Substitutions in a nanobody against a bacterial FeS cluster biogenesis domain-containing protein

Target sequence: MNLFEITDEAKNQIEKLLKKNPGKYAVSLAVNGGGCAGFKYEWGFADTKESIAGGDHIEDWQTGRFVVDEVSMMYIAGTKIDFVEETFGSQFEISNPNSKASCGCGESFGV

Starting nanobody (VHH): QVQLVESGGGLVQAGGSLRLSCAASGSVSSIDPMGWYRQAPGKQRELVAAIRGEDNIAYADSVKGRFTISRDNAKNTVYLQMNSLKPGDTAVYYCNLNQPTRYGIESYWGQGTQVTVSS

Here is the predicted structure of the unmutated complex.
Amino acid sequence: MNLFEITDEAKNQIEKLLKKNPGKYAVSLAVNGGGCAGFKYEWGFADTKESIAGGDHIEDWQTGRFVVDEVSMMYIAGTKIDFVEETFGSQFEISNPNSKASCGCGESFGV
Amino acid sequence: QVQLVESGGGLVQAGGSLRLSCAASGSVSSIDPMGWYRQAPGKQRELVAAIRGEDNIAYADSVKGRFTISRDNAKNTVYLQMNSLKPGDTAVYYCNLNQPTRYGIESYWGQGTQVTVSS
Repeated sequence: MNLFEITDEAKNQIEKLLKKNPGKYAVSLAVNGGGCAGFKYEWGFADTKESIAGGDHIEDWQTGRFVVDEVSMMYIAGTKIDFVEETFGSQFEISNPNSKASCGCGESFGV
Repeated sequence: QVQLVESGGGLVQAGGSLRLSCAASGSVSSIDPMGWYRQAPGKQRELVAAIRGEDNIAYADSVKGRFTISRDNAKNTVYLQMNSLKPGDTAVYYCNLNQPTRYGIESYWGQGTQVTVSS
């Protein structure tokens, strides 16, 4: 992908989520108001292919699908999406080298 | 309400340059994040360049090194300097501003400005 990076670890987790939820078409990432930086990342699913709007960004690597809505791309561009496994939990991690807004941007996705 | 007005589009020969401007007016709380999208005929609209915070700038690979996004906070204006233009850059260019609220993100789009690059 030419606007943001998604690591193999994150792709693997997306594949696992879709396997566990066979009625879902893709894992989704959107940005909403809230958090200490004025926005926060929200993970979810796109239920069907038809629910994805024409301007939304789709990553499809055969074994997984990941979608970002068109306007949320403004917040995702330039970031790295990773999945980190720790002793006390696992989470998606979105890093932005020029942003220090940790409260809303660094919060983990609950699955 | 926020209004966005793009300007600076036009017809240019390949290798030429254009500078797009997007001026925000109305109830503007900030011009952050702002960016440029483009839509070529028969294609989906795509993000081309974004500026977020003070130094977070991202470009699509297809324009990196040729396009430069910049922002003038005093004028509530974002610019896209487009150099070394190619016919494949032909599209309507839209600017977009997102303003977070407690209920979500309010997204504003300009009317678009046509860029046509002839060979």

The site centred on a helical stretch of the target carrying Glu70, Val71, Met73, Met74 and Tyr75. Beside this largely hydrophobic surface lay the target's Val31 to Gly33 strand and loops bearing Leu3, Gly38, Ala77, Asn96 and Asn98. All structures and binding outcomes described here were computed, not measured. Numbering runs sequentially along each chain and follows no antibody scheme.

At the start, binder framework residues Tyr37 and Leu47 rested against target Met74, and binder Arg45 formed a salt bridge with target Glu70. CDR1 lay over target Met74 and Tyr75, CDR2 reached toward target Ala77, and CDR3 spanned the helix and the strand.

1. G35S + R52S made predicted binding far weaker than that of the starting design, which remained the running best. Binder Arg52 in CDR2 had hydrogen-bonded to the backbone of target Met74 and Ala77 and leaned on target Tyr75, while Gly35 in CDR1 had grazed target Met74. The variant could not be placed reliably. Serine was probably too short to replace arginine, but either substitution could have done the damage.

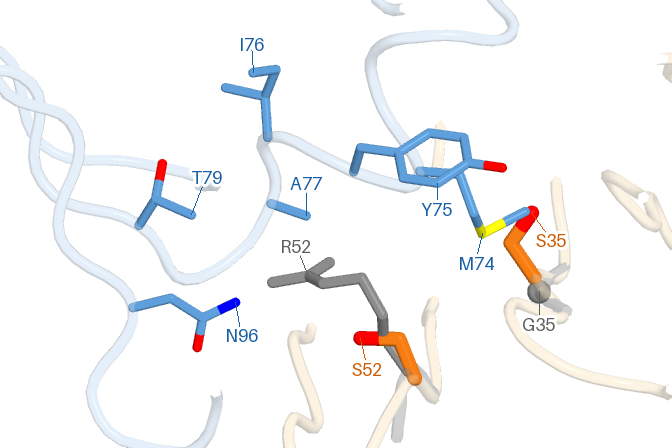
R52S + G35S laid onto the earlier design's pose, with old side chains gray, new ones orange, and target Met74, Tyr75, Ile76, Ala77, Thr79 and Asn96 blue. The close-ups each come from a single predicted structure, whose polar contacts are dashed; only those that persist from model to model count as bonds in the text.

2. I57R + T101L left predicted binding about the same, and neither was kept. Binder position 57 in CDR2 had no lasting target contact as isoleucine or arginine. Position 101 in CDR3 only brushed target Gly33 and Gly34, before and after. Both side chains seemed too peripheral for these changes to matter.

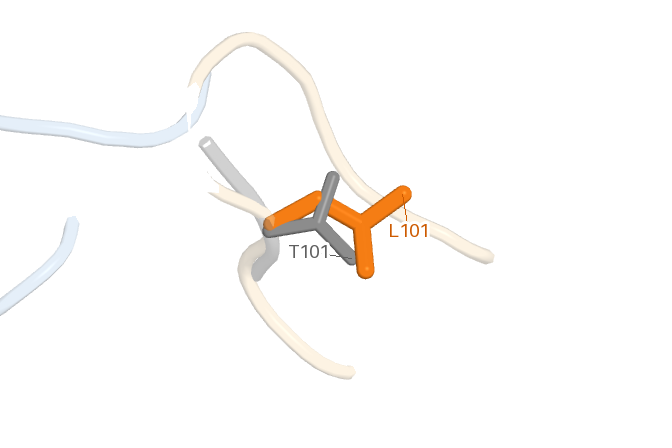
T101L, with no target residue close enough to be drawn.

3. With G35I + G104A, predicted binding was far weaker, and the pair was dropped. Binder Gly35 had lightly touched target Met74, as CDR3 Gly104 had target Gly33, and no dependable pose emerged for the variant. Glycine fits spaces and backbone shapes that other residues cannot, so crowding or strain at either position was plausible.

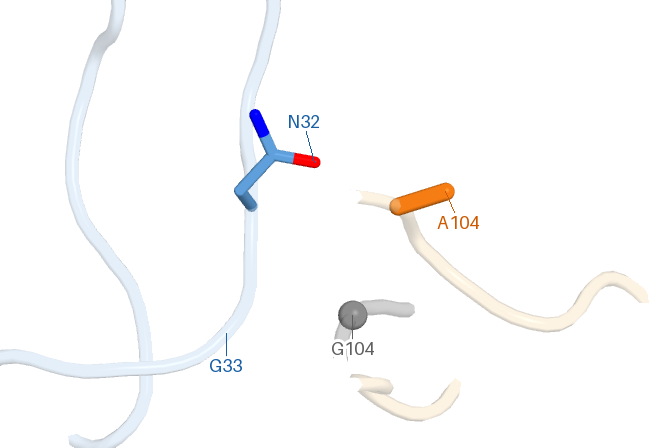
G104A laid onto the earlier design's pose, beside target Asn32 and Gly33.

4. R52K + D55F gave far weaker predicted binding and was discarded. Binder Arg52 had bonded to the target backbone, and its CDR2 neighbour Asp55 had used its own backbone to bond to target Asn98. The new contacts were too uncertain to read. Lysine keeps the charge but lacks arginine's flat array of hydrogen-bond donors, which may have mattered, although the phenylalanine could also have contributed.

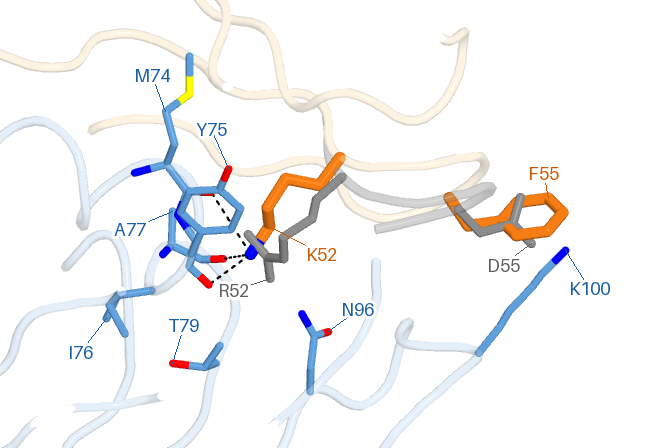
R52K + D55F with target Met74, Tyr75, Ile76, Ala77, Thr79, Asn96 and Lys100.

5. P33V + R52S weakened predicted binding greatly, so the starting design stood. Binder Pro33 in CDR1 had sat against target Met74 and Tyr75, residues that binder Arg52 also engaged. The variant had no trustworthy pose. The recurrence of R52S cast suspicion on the loss of arginine, but removing the rigid proline might have had its own cost.

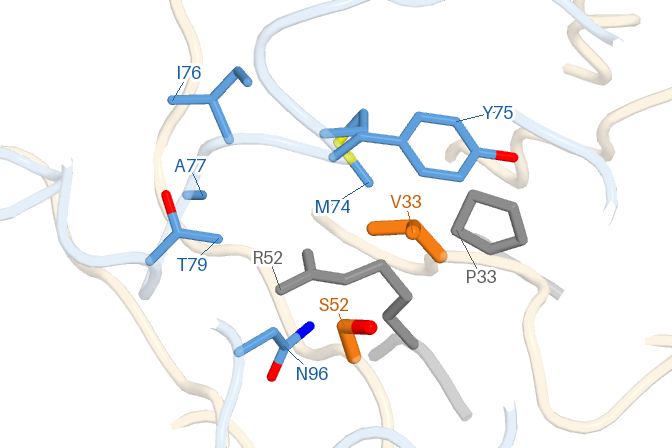
R52S + P33V with target Met74, Tyr75, Ile76, Ala77, Thr79 and Asn96.

6. After R52K + N96F, predicted binding was far weaker, and neither was retained. Binder Asn96 in CDR3 had packed against target Met74, whose backbone binder Arg52 held. With no reliable model of the new complex, the cause stayed open: lysine may have failed to reproduce the hydrogen bonds, or the aromatic ring may have crowded the methionine.

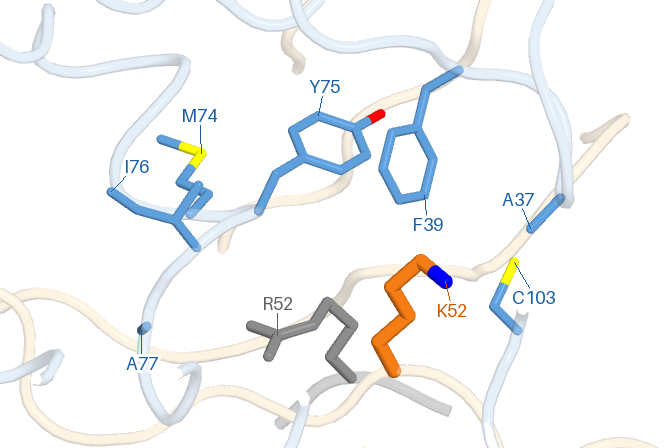
R52K with target Ala37, Phe39, Met74, Tyr75, Ile76, Ala77 and Cys103.

7. G35N + D55N led to far weaker predicted binding and was set aside. The variant settled into no convincing pose. Binder Asp55 had reached target Asn98 through a backbone hydrogen bond, which asparagine should also have been able to make. The likelier cause was the side chain added at binder position 35, close to target Met74.

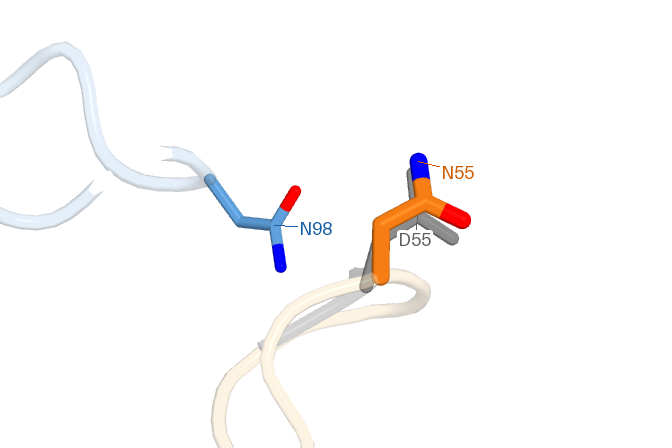
D55N laid onto the earlier design's pose, beside target Asn98.

8. D55L + Y59S made no appreciable difference to predicted binding, and the running best was unchanged. Binder Leu55 lost the link to target Asn98, while CDR2 position 59 skimmed target Leu3 as either residue. Elsewhere, binder Asp61 gained a hydrogen bond to the backbone of target Met1. The contact at binder position 55 therefore appeared dispensable, or at least easily offset.

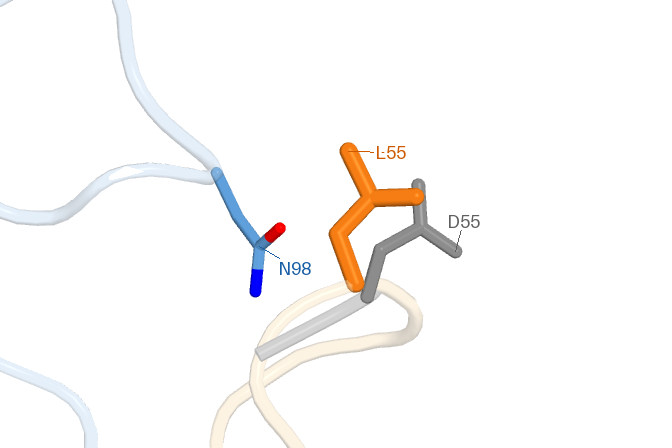
D55L beside target Asn98.

9. For G35S + T101R, predicted binding was far weaker, and the variant was dropped. Binder Gly35 had been just within reach of target Met74, and binder Thr101 of target Gly33 and Gly34. No new contacts could be assigned with confidence. Since position 101 had tolerated leucine, and every replacement of Gly35 had accompanied a large loss, even serine seemed too much for position 35.

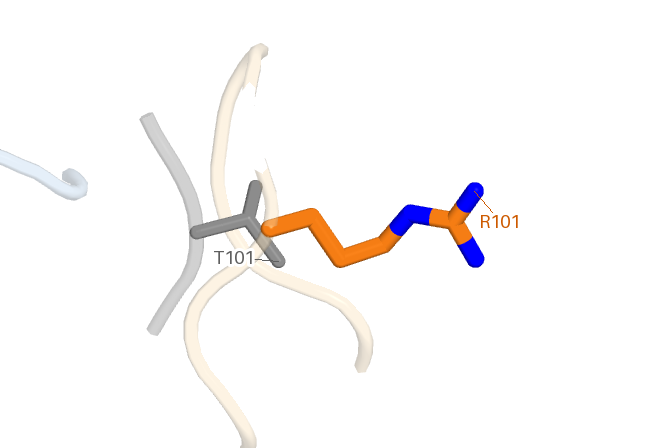
T101R laid onto the earlier design's pose, with no target residue near enough to be drawn.

10. A58S + G104S kept predicted binding roughly level and was not carried forward. Binder Ser58 in CDR2 preserved alanine's packing on target Ala77 and added a hydrogen bond to its backbone. Binder Ser104 turned a faint contact with target Gly33 into a bond between backbones, but binder Arg52 stopped packing against target Tyr75. New hydrogen bonds often replace bonds to water, which may explain the lack of net gain.

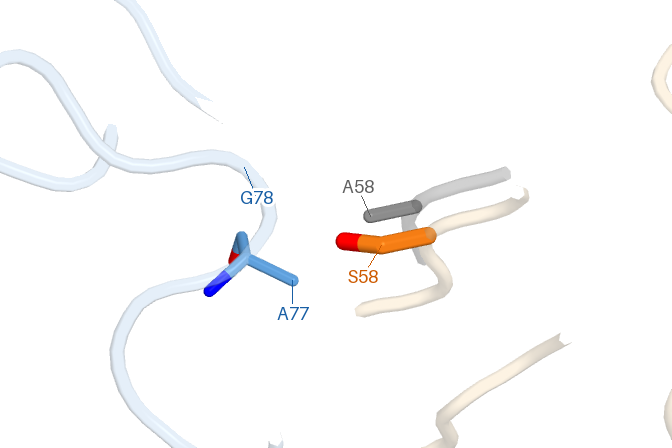
A58S beside target Ala77 and Gly78.

11. T101R + I105M made predicted binding stronger and became the running best. Binder Arg101, like threonine, only grazed target Gly33 and Gly34, and Met105 in CDR3 covered target Val31, Asn32 and Tyr75 as isoleucine had. Elsewhere, binder Arg52 traded packing on target Tyr75 for a bond to its backbone, binder Gly104 bonded to the backbone of target Gly33, and binder Leu47 came away from target Met74. These contacts did not clearly explain the gain or single out either substitution.

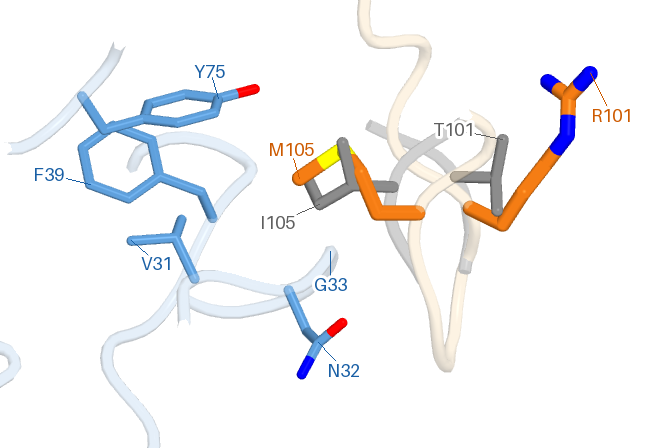
I105M + T101R with target Val31, Asn32, Gly33, Phe39 and Tyr75.

12. N98G + P100E left predicted binding essentially where the new running best had it, and the pair was not kept. In CDR3, Gly98 gave up asparagine's packing on target Tyr75, and Glu100, like proline, made only glancing contacts around target Gly38. Binder Leu47 and Arg52 regained their packing on target Met74 and Tyr75, respectively, while binder Gly104 lost its bond to target Gly33 and binder Trp109 left target Val71. Gains and losses may have cancelled.

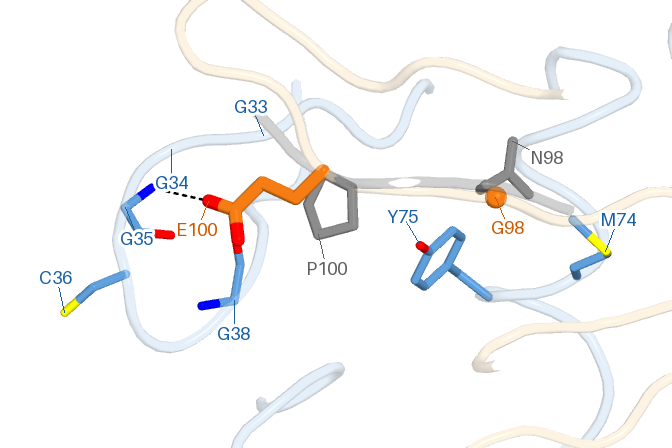
P100E + N98G with target Gly33, Gly34, Gly35, Cys36, Gly38, Met74 and Tyr75.

13. With R52H + N98V, predicted binding was weaker, and the running best stood. Binder His52 lay against target Tyr75 but lacked arginine's hydrogen bonds to the backbone of target Met74, Tyr75 and Ala77. Binder Val98 packed on target Val71 and Met74 instead of Tyr75. Binder Asn56, Asn96 and Trp109 also lost their packing on target Asn98, Met74 and Val71, respectively. A need for arginine's reach and donors fitted every trial at position 52, although it was never changed alone.

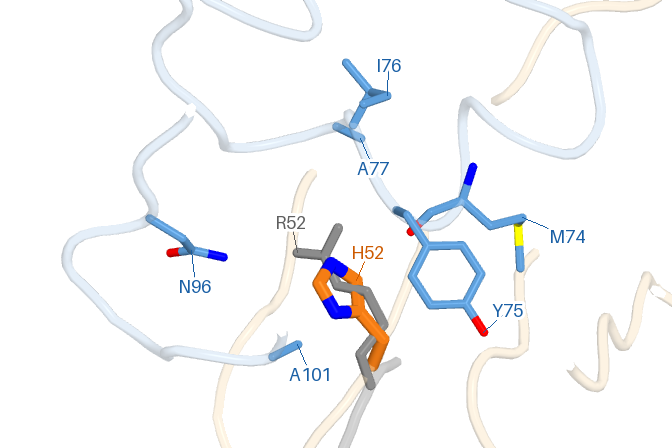
R52H with target Met74, Tyr75, Ile76, Ala77, Asn96 and Ala101.

14. P100E + M105I strengthened predicted binding and became the running best, with Arg101 retained. Where binder Pro100 had scarcely met the target, Glu100 packed against target Gly38 and Tyr75 and hydrogen-bonded to that tyrosine. The restored binder Ile105 kept the contacts with target Val31, Asn32 and Tyr75. Binder Arg52 regained packing on target Tyr75, while binder Asn56, Gly104 and Trp109 lost their respective interactions with target Asn98, Gly33 and Val71. A carboxylate suits a tyrosine hydroxyl, but Glu100 had made no such bond in trial 12, so any benefit probably depended on its neighbours.

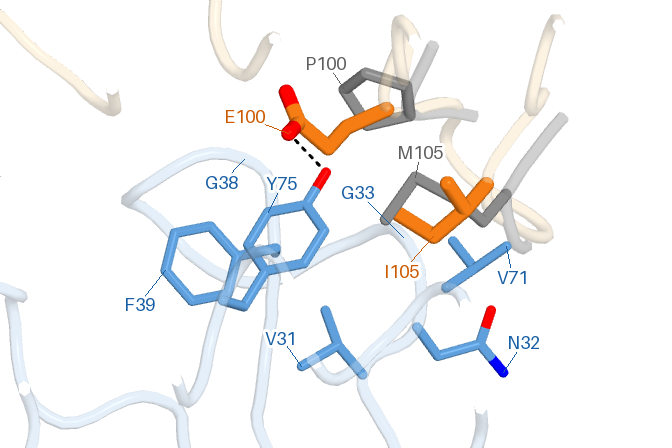
M105I + P100E with target Val31, Asn32, Gly33, Gly38, Phe39, Val71 and Tyr75.

15. N96A + N98G gave stronger predicted binding, and both entered the running best. Binder Ala96 touched target Met74 as asparagine had, whereas binder Gly98 surrendered the packing on target Tyr75 and only brushed it and Met74. No added contact accounted for the gain. Removing polar amides beside a hydrophobic surface may have eased crowding or the cost of shedding water, but the substitutions' separate shares were unknown.

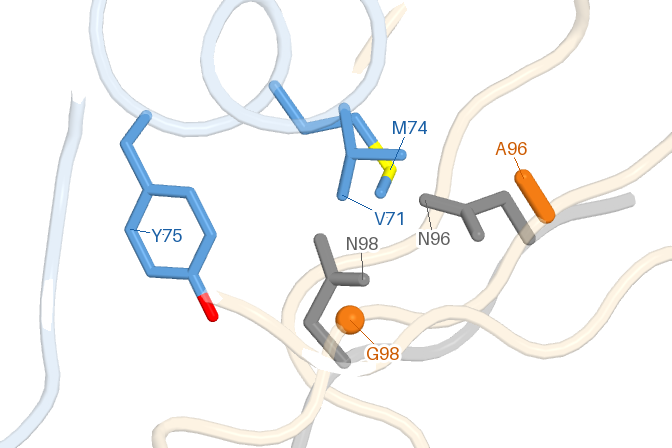
N98G + N96A with target Val71, Met74 and Tyr75.

16. A96I + R102G resulted in weaker predicted binding and was not adopted. Binder Ile96 reached target Val71 as well as Met74, but binder Tyr37 and Leu47 both lost their packing on that methionine. In CDR3, Arg102 had grazed target Asn32 and Gly33, and Gly102 grazed only the latter. The branched isoleucine may have displaced useful framework contacts, though a more flexible loop with glycine could also have been responsible.

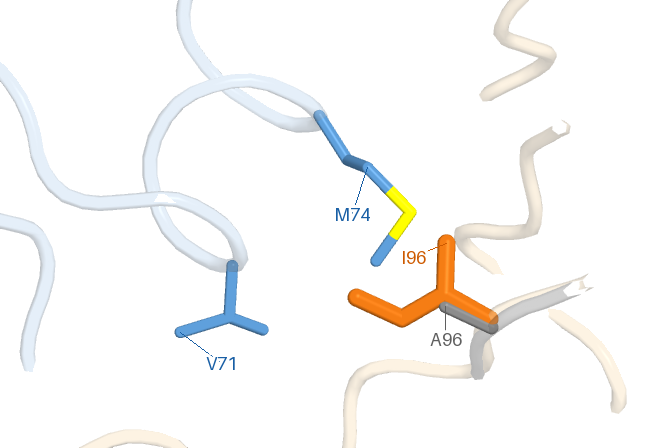
A96I beside target Val71 and Met74.

The overall best was the design from trial 15, carrying N96A + N98G + P100E + T101R, with position 105 back at isoleucine. Its predicted binding was far stronger than the starting design's, and its interface was modelled with confidence.

Final nanobody: QVQLVESGGGLVQAGGSLRLSCAASGSVSSIDPMGWYRQAPGKQRELVAAIRGEDNIAYADSVKGRFTISRDNAKNTVYLQMNSLKPGDTAVYYCALGQERRYGIESYWGQGTQVTVSS

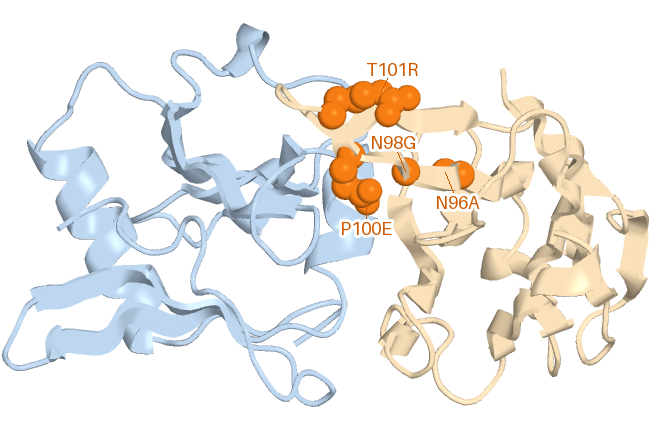
The whole final complex, with the target pale blue, the binder pale orange and the side chains that differ from the start as orange spheres.

The predictions favored a binder that surrounded target Met74 and Tyr75 with hydrophobic packing and a few well-placed polar groups. Binder Pro33, Tyr37, Leu47 and Ala96 enclosed the methionine, while binder Ile105, Ser107 and Trp109 covered target Val71. Target Glu70 was held by a salt bridge from binder Arg45 and a hydrogen bond to its backbone from binder Tyr37, although these framework positions were never varied. At target Tyr75, the favored partners were arginine at binder position 52 to bond to the backbone, glutamate at 100 to accept a hydrogen bond, and a hydrophobic side chain at 105 to bridge to the adjacent strand.

They also favored small binder residues facing the helix: glycine at 35, and alanine at 96 together with glycine at 98. Binder Arg101 was part of the best design, but bonded to target Gly33 through its backbone, so its side chain's role was unclear. With the caution that all substitutions came in pairs, the things to avoid were any side chain at 35, the loss of Arg52 and bulk at 96. Changes at binder positions 57 to 59 brought no predicted gain, and extra contacts alone were a poor guide to a better design.